Helical minibinder designs against a bacterial carbonic anhydrase

The binder covers a mostly helical surface of a bacterial carbonic anhydrase, made up of one long helix and a neighboring region of loop and short helical segments. All structures and binding outcomes here are computed, and none has been measured.

Target: MFKEIGNINGEIQPVKSARRKFLKLAALGGGASLFNLALPTSTVMASGHSDLLLLSCMDFRLMHKIEDYMQNRGYSNNYDHIILAGASLGALTTKFPAWNKTFWQHLEIAIQLHSINKVMVMDHRDCGAYKTILNKDFFKNPADEMSIHTHYLKNLRAMINKRYPSLGVESLLMALDGTVETVT

Starting binder: SAERRREIERLDDRLDRLLEEFLVLEREITRLREEIRRARRNGEDPGEAERELAAVQAKESVVVDAQAETNTRAQKLYEEEAQRKTRRLLAS

The predicted pose of the binder on its target:
Amino acid sequence: MFKEIGNINGEIQPVKSARRKFLKLAALGGGASLFNLALPTSTVMASGHSDLLLLSCMDFRLMHKIEDYMQNRGYSNNYDHIILAGASLGALTTKFPAWNKTFWQHLEIAIQLHSINKVMVMDHRDCGAYKTILNKDFFKNPADEMSIHTHYLKNLRAMINKRYPSLGVESLLMALDGTVETVT
Amino acid sequence: SAERRREIERLDDRLDRLLEEFLVLEREITRLREEIRRARRNGEDPGEAERELAAVQAKESVVVDAQAETNTRAQKLYEEEAQRKTRRLLAS
Repeated sequence: MFKEIGNINGEIQPVKSARRKFLKLAALGGGASLFNLALPTSTVMASGHSDLLLLSCMDFRLMHKIEDYMQNRGYSNNYDHIILAGASLGALTTKFPAWNKTFWQHLEIAIQLHSINKVMVMDHRDCGAYKTILNKDFFKNPADEMSIHTHYLKNLRAMINKRYPSLGVESLLMALDGTVETVT
Repeated sequence: SAERRREIERLDDRLDRLLEEFLVLEREITRLREEIRRARRNGEDPGEAERELAAVQAKESVVVDAQAETNTRAQKLYEEEAQRKTRRLLAS
């Protein structure tokens, strides 16, 4: 918890109070309804709904294919989107622990502001972040590539389910041609 | 903080070993699924392979839980280190 950035426990009197309150609420986690009391404008914050938060990779080759996939699934204008290099691996890697915190903060915000009911985690094949972070090349064998993505997708799903048992989780792997496999 | 950094390194090593174990289990699962499909196509009883598949999947679930727990511990230590650095900066 950001006591330094927190707003509700006194000493929180300051010129930057609205920004500080938002950061404190984002750091609390856990999805408590108390966020409603601390948000700057309740009417604007409560006005929207989105079905899910999508986590995907920053890979430039896939932006239109991801949008097309989401449209074909019926999610146009109906999902929040966080992008981390490596998607599931980006959220989990200890090499960049700030990315883990960023993911959880965005998930909490999506729950509080948009009442999402699902997280969709979409990894992709030929991922440069996987090669760089893991210092390995998994592209020679598609089954081994699938297995390593499955590891991080299942790990993140387990952590999401533990913190938010009522959220659904879809774990997906997109090939460069835009075809998608589901990880169960 | 030197002690904390060494613990993080030990947890990272454990994460690497859990990944390796997971990949072995995934290859076994792939092999067993192929064996089951072949048995069904040939009209043979897949029962022994199905029981083995369930056992390997249970072991995989344990590895996934261990990975998630280990990662959570590592991330907690990183967060504590970041908070300590912030307090020291503000105290100076």

In the starting model, binder helix 1 lies against target residues D144 to K154 and reaches T94. Helix 2 runs from target K154 and M159 across to L92, T94, P97 and K101. Mutations always refer to the binder, and every residue cited with a number above 90 belongs to the target. Each design is built on and compared with the parent, the best design up to that point.

Design 1. The predicted affinity conferred by F22Y+R27K falls far below the parent's. On helix 1, F22 rests against target T150, H151 and K154, and R27 forms a salt bridge with D144. The variant has no reliable docked model. An added hydroxyl may fit poorly at 22, or lysine may be a poor substitute at 27, but the two cannot be separated.

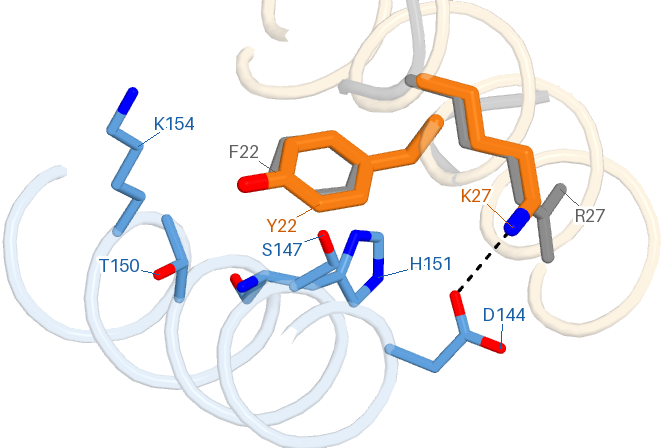
F22Y+R27K near target D144, T150, H151 and K154, with old side chains in gray, new ones in orange and target residues in blue. In every panel, a dashed line is a polar contact in that particular model; a bond that most other predictions lack is treated as absent in the text.

Design 2. When N71D+Y78I is modeled, the complex is destabilized. Both positions are on helix 2. N71 hydrogen-bonds to the backbone of target L92, whereas D71 only leans against that residue, plausibly because aspartate lacks the amide's hydrogen donor. I78 keeps the packing on T94 and P97 but drops tyrosine's bond to the T94 backbone. Either loss could matter.

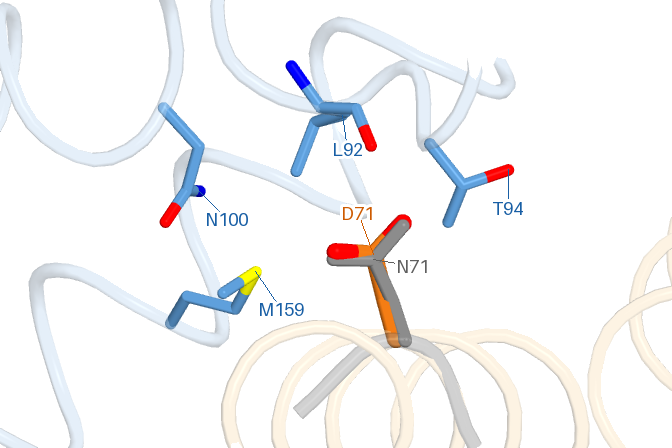
N71D beside target L92, T94, N100 and M159.

Design 3. Swap in A68L+N71S and the binder is predicted to be much weaker. In the parent, A68 on helix 2 touches target M159 and N71 bonds to L92. The variant cannot be placed with confidence, so crowding by leucine and the shorter reach of serine remain guesses.

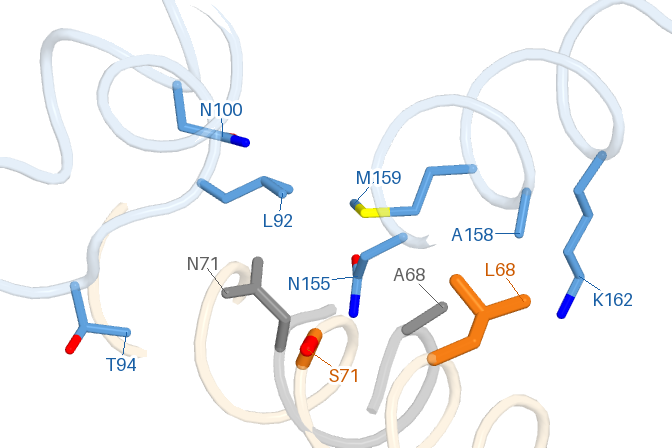
A68L+N71S laid onto the parent's pose, near target L92, N155 and M159.

Design 4. With F22M+L23F in place, the binder underperforms the parent in the prediction. M22 keeps target H151 and K154 but loses T150. Next door, L23 sits on S147 and I148, while F23 gives up I148 for F138 and D144. The original shapes seem to suit the long helix better, despite a new salt bridge from binder E20 to K136 and new packing of E26 on T150.

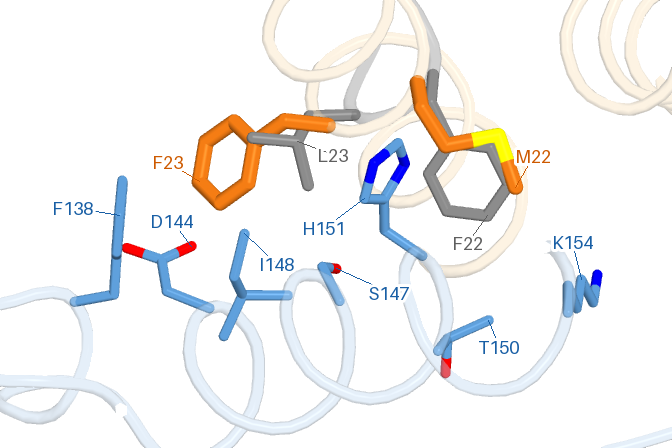
F22M+L23F among target F138, S147, I148, T150 and H151.

Design 5. The computed affinity conferred by Q67D+Y78Q exceeds the parent's, and this design becomes the parent. D67, on helix 2, still lies against target H151 and N155 but lacks glutamine's hydrogen bond to H151. Q78 retains the bond to the T94 backbone and the packing on P97. Neither residue adds a contact, so the contacts leave the gain unexplained.

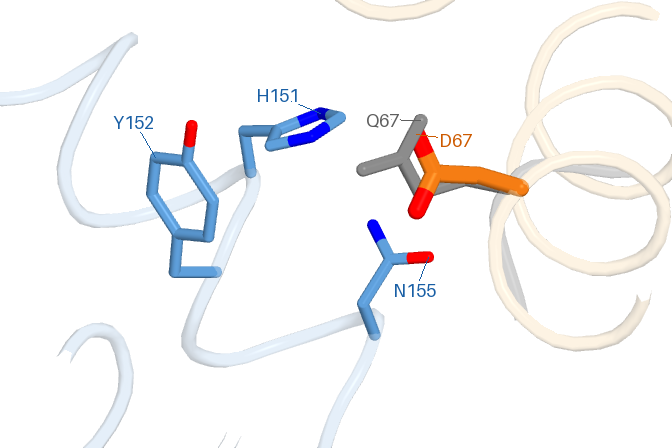
Q67D beside target H151, Y152 and N155.

Design 6. When E60Q+A68I is modeled, the stability of the complex is about unchanged, so the parent stays. On helix 2, the salt bridge from E60 to target K154 becomes a neutral hydrogen bond. I68 packs against A158 and M159, while the backbone bond from position 68 to N155 disappears, as does binder V64's contact with K154. Added hydrophobic packing may offset the weaker polar contacts.

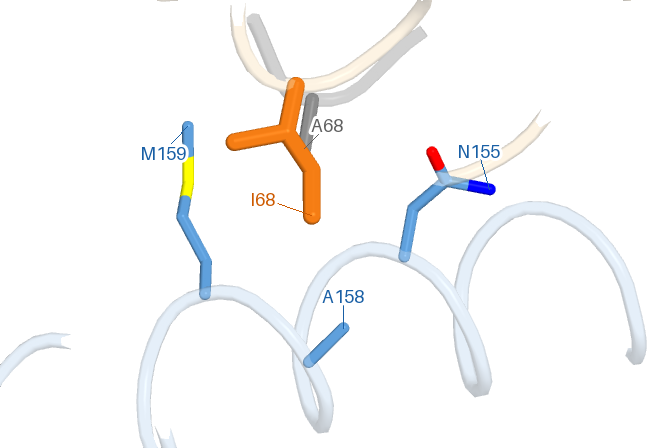
A68I beside target N155, A158 and M159.

Design 7. Swap in D12E and the expected binding is stronger, so the mutation is carried forward. Both acids hydrogen-bond to target T94 from helix 1, but glutamate also packs against it. The extra methylene probably lets the side chain reach this loop more comfortably.

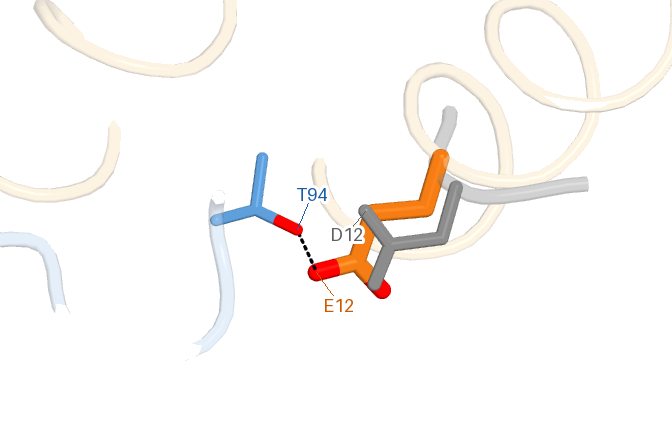
D12E beside target T94.

Design 8. With T30N+A74V in place, the binder is predicted to outperform the parent, and both mutations are kept. T30 on helix 1 has no consistent contact, and N30 only grazes target A143 and S147. On helix 2, V74 settles against T94, which alanine merely brushes. That packing is a plausible source of the gain, though it is not tested alone. Elsewhere, binder E26 gains a hydrogen bond to S147, Q75 loses its bonds to A91 and W104, and E79 stops packing on K101.

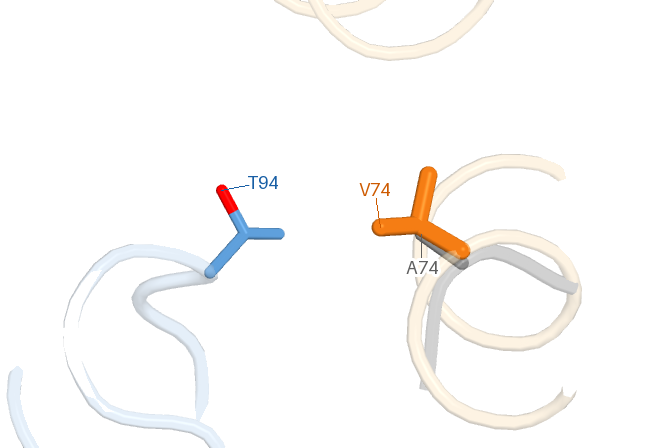
A74V beside target T94.

Design 9. The modeled affinity conferred by E12N+N71G trails the parent's. N12 preserves the hydrogen bond to target T94, but G71 has no side chain to bond with L92, and glycine tends to loosen helices. Binder L19, F22 and L23 also lose their respective contacts with H151, T150 and S147, although helix 1 finds others. Position 71 is the likelier cause.

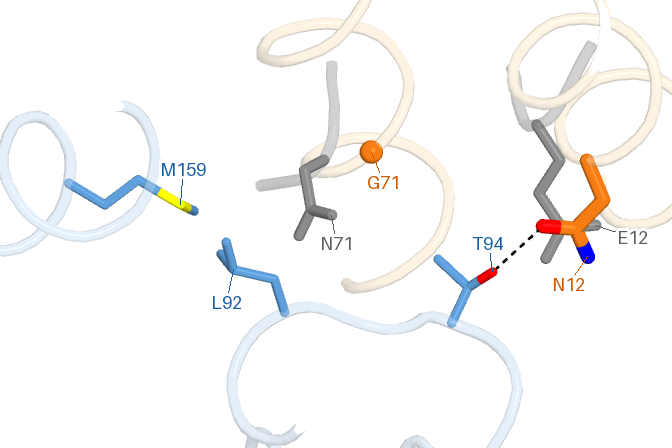
E12N+N71G near target L92, T94 and M159.

Design 10. When F22W is modeled, the complex is greatly destabilized. Tryptophan keeps target T150 and H151 and adds S147. On helix 2, however, V64 comes away from K154 and N155, and A68 loses its backbone bond to N155. The larger ring appears to wedge that helix off the target, and new bonds from binder R27 to D144 and D67 to N155 do not compensate.

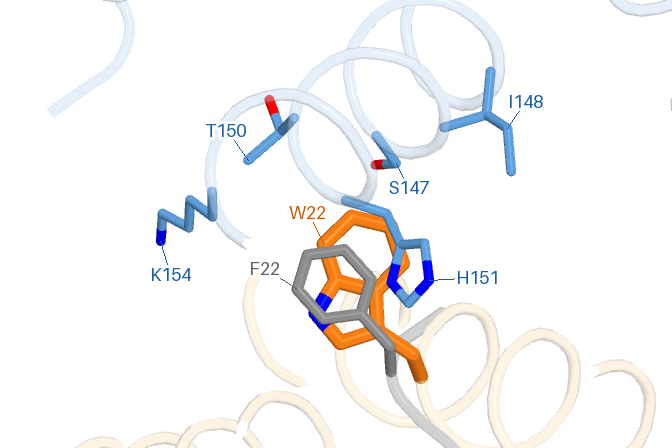
F22W against target S147, T150, H151 and K154.

Design 11. Swap in Q78M and the predicted binding is about the same as that of the parent, which is retained. Methionine covers target T94 and P97 as glutamine does, without the hydrogen bond to the T94 backbone. That bond therefore seems dispensable when a long, flexible side chain supplies the packing.

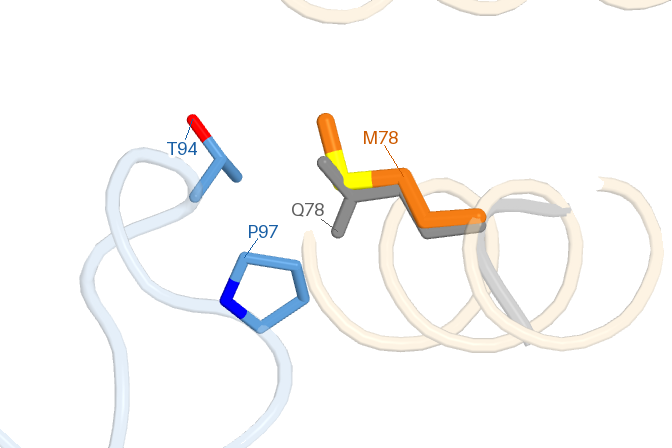
Q78M beside target T94 and P97, with the parent laid onto the new pose.

Design 12. With L23E+N71S in place, the binder does far worse than the parent in the computation. No dependable pose emerges. Glutamate would bring a charge to where leucine covers target S147 and the hydrophobic I148, and serine may fall short of the L92 backbone. N71S is shared with design 3, but its own cost is unknown.

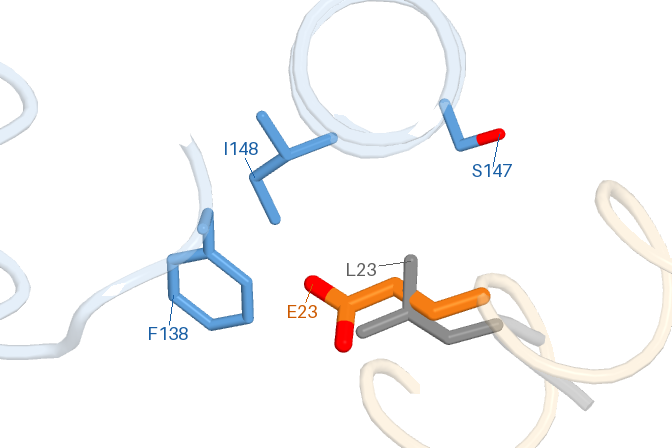
L23E laid onto the parent's pose, near target F138, S147 and I148.

Design 13. The predicted affinity conferred by Q75W+Q78Y is lower than the parent's. W75, on helix 2, trades a hydrogen bond to target N100 for broader packing on L92, N100 and M159. Y78 touches only P97, without the T94 contacts that tyrosine makes in the starting design. Two large rings close together may keep this stretch from seating well.

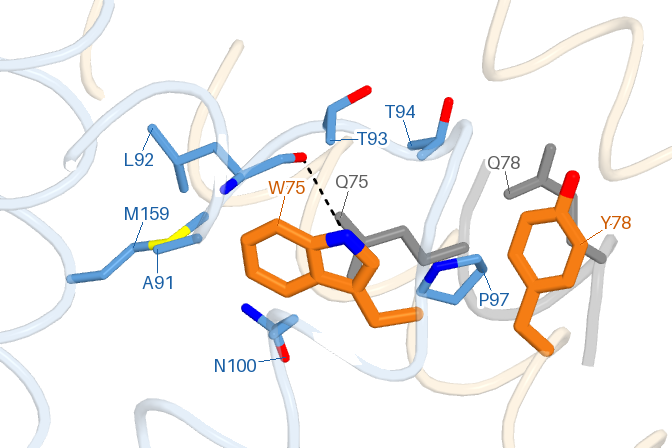
Q75W+Q78Y near target L92, T94, P97, N100 and M159.

Design 14. When E60D+Q78H is modeled, the complex is less stable. D60 keeps the salt bridge to target K154, while H78 holds P97 but loses T94, which points tentatively to position 78. Binder E26 also leaves its bond with S147 to pair with K154, and R27 pairs with D144.

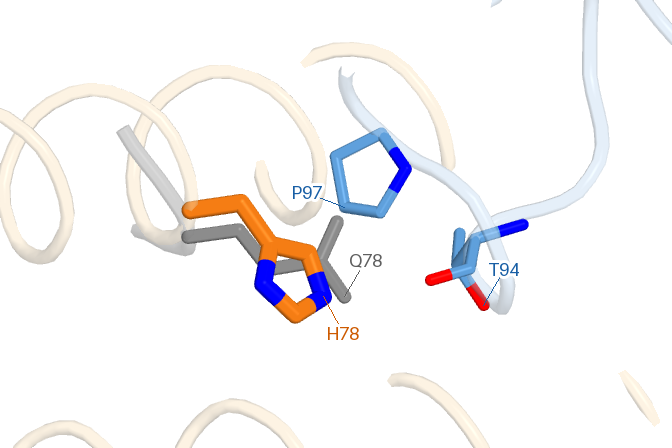
Q78H beside target T94 and P97.

Design 15. Swap in E26R+E60A and the binder is expected to bind far more weakly. R26 preserves the hydrogen bond to target S147 and adds packing on T150, but A60 loses the salt bridge to K154. Removing two acids and adding a positive charge near that lysine is probably unfavorable, even with new bonds from binder R27 to D144 and D67 to N155.

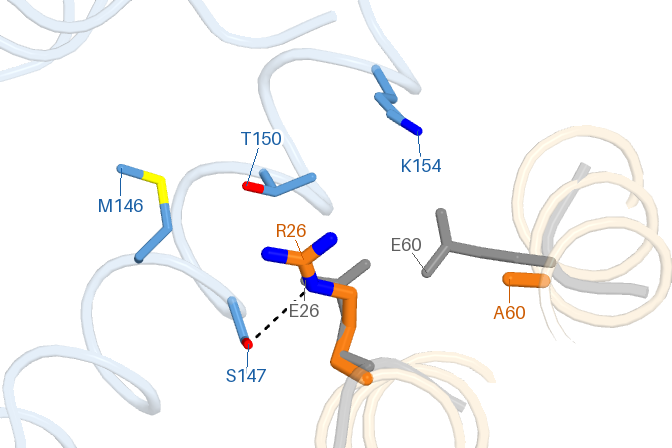
E26R+E60A near target S147, T150 and K154.

Design 16. With N71A+Q78D in place, the modeled binder falls far behind the parent. A71 cannot bond to target L92, and the short D78 touches only P97. The binder shifts, with L19 moving from H151 to L134 and K136, F22 leaving T150, and L23 leaving S147. Losing both holds on the L92 to T94 stretch may be what lets it slide.

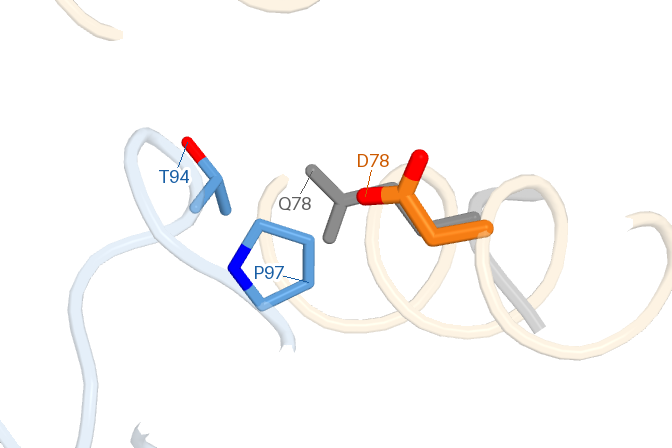
Q78D beside target T94 and P97, with the parent laid onto the new pose.

The best overall is design 8, which carries D12E+T30N+Q67D+A74V+Y78Q. Its interface is modeled with confidence, and it is predicted to bind far better than the starting binder.

Final binder: SAERRREIERLEDRLDRLLEEFLVLEREINRLREEIRRARRNGEDPGEAERELAAVQAKESVVVDADAETNTRVQKLQEEEAQRKTRRLLAS

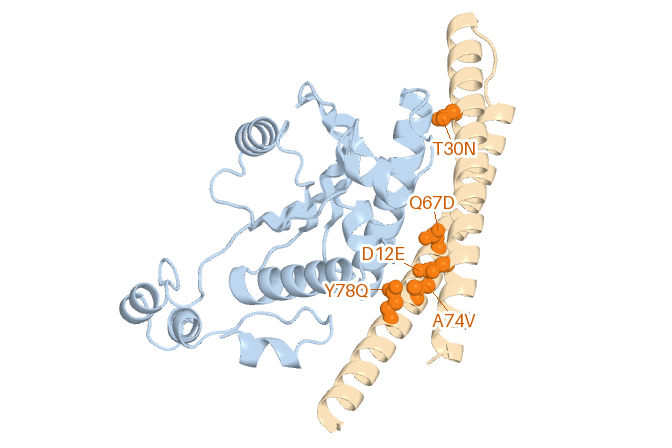
The final complex, with the target in pale blue, the binder in pale orange and side chains that differ from the start as orange spheres.

On the target's long helix, the predictions favor hydrophobic side chains of moderate size: binder L19 and L23 over I148, F22 on T150 and H151, and V64 on K154 and N155. Around this core they favor polar partners, with E60 facing K154, E20 facing K136, E26 on S147, Q75 on N100 and E79 facing K101. D67 lies against N155, although its own contribution is unresolved.

Around target T94, the models prefer glutamate at binder position 12, valine at 74 (tested only with N30), and flexible glutamine or methionine at 78. N71 is worth keeping for its bond to the L92 backbone, since every design that replaces it fares worse, though always alongside another mutation. The clearest thing to avoid is tryptophan at 22. Paired mutations also argue against charge at 23, stripping the acids near K154, and side chains at 78 that lose touch with T94.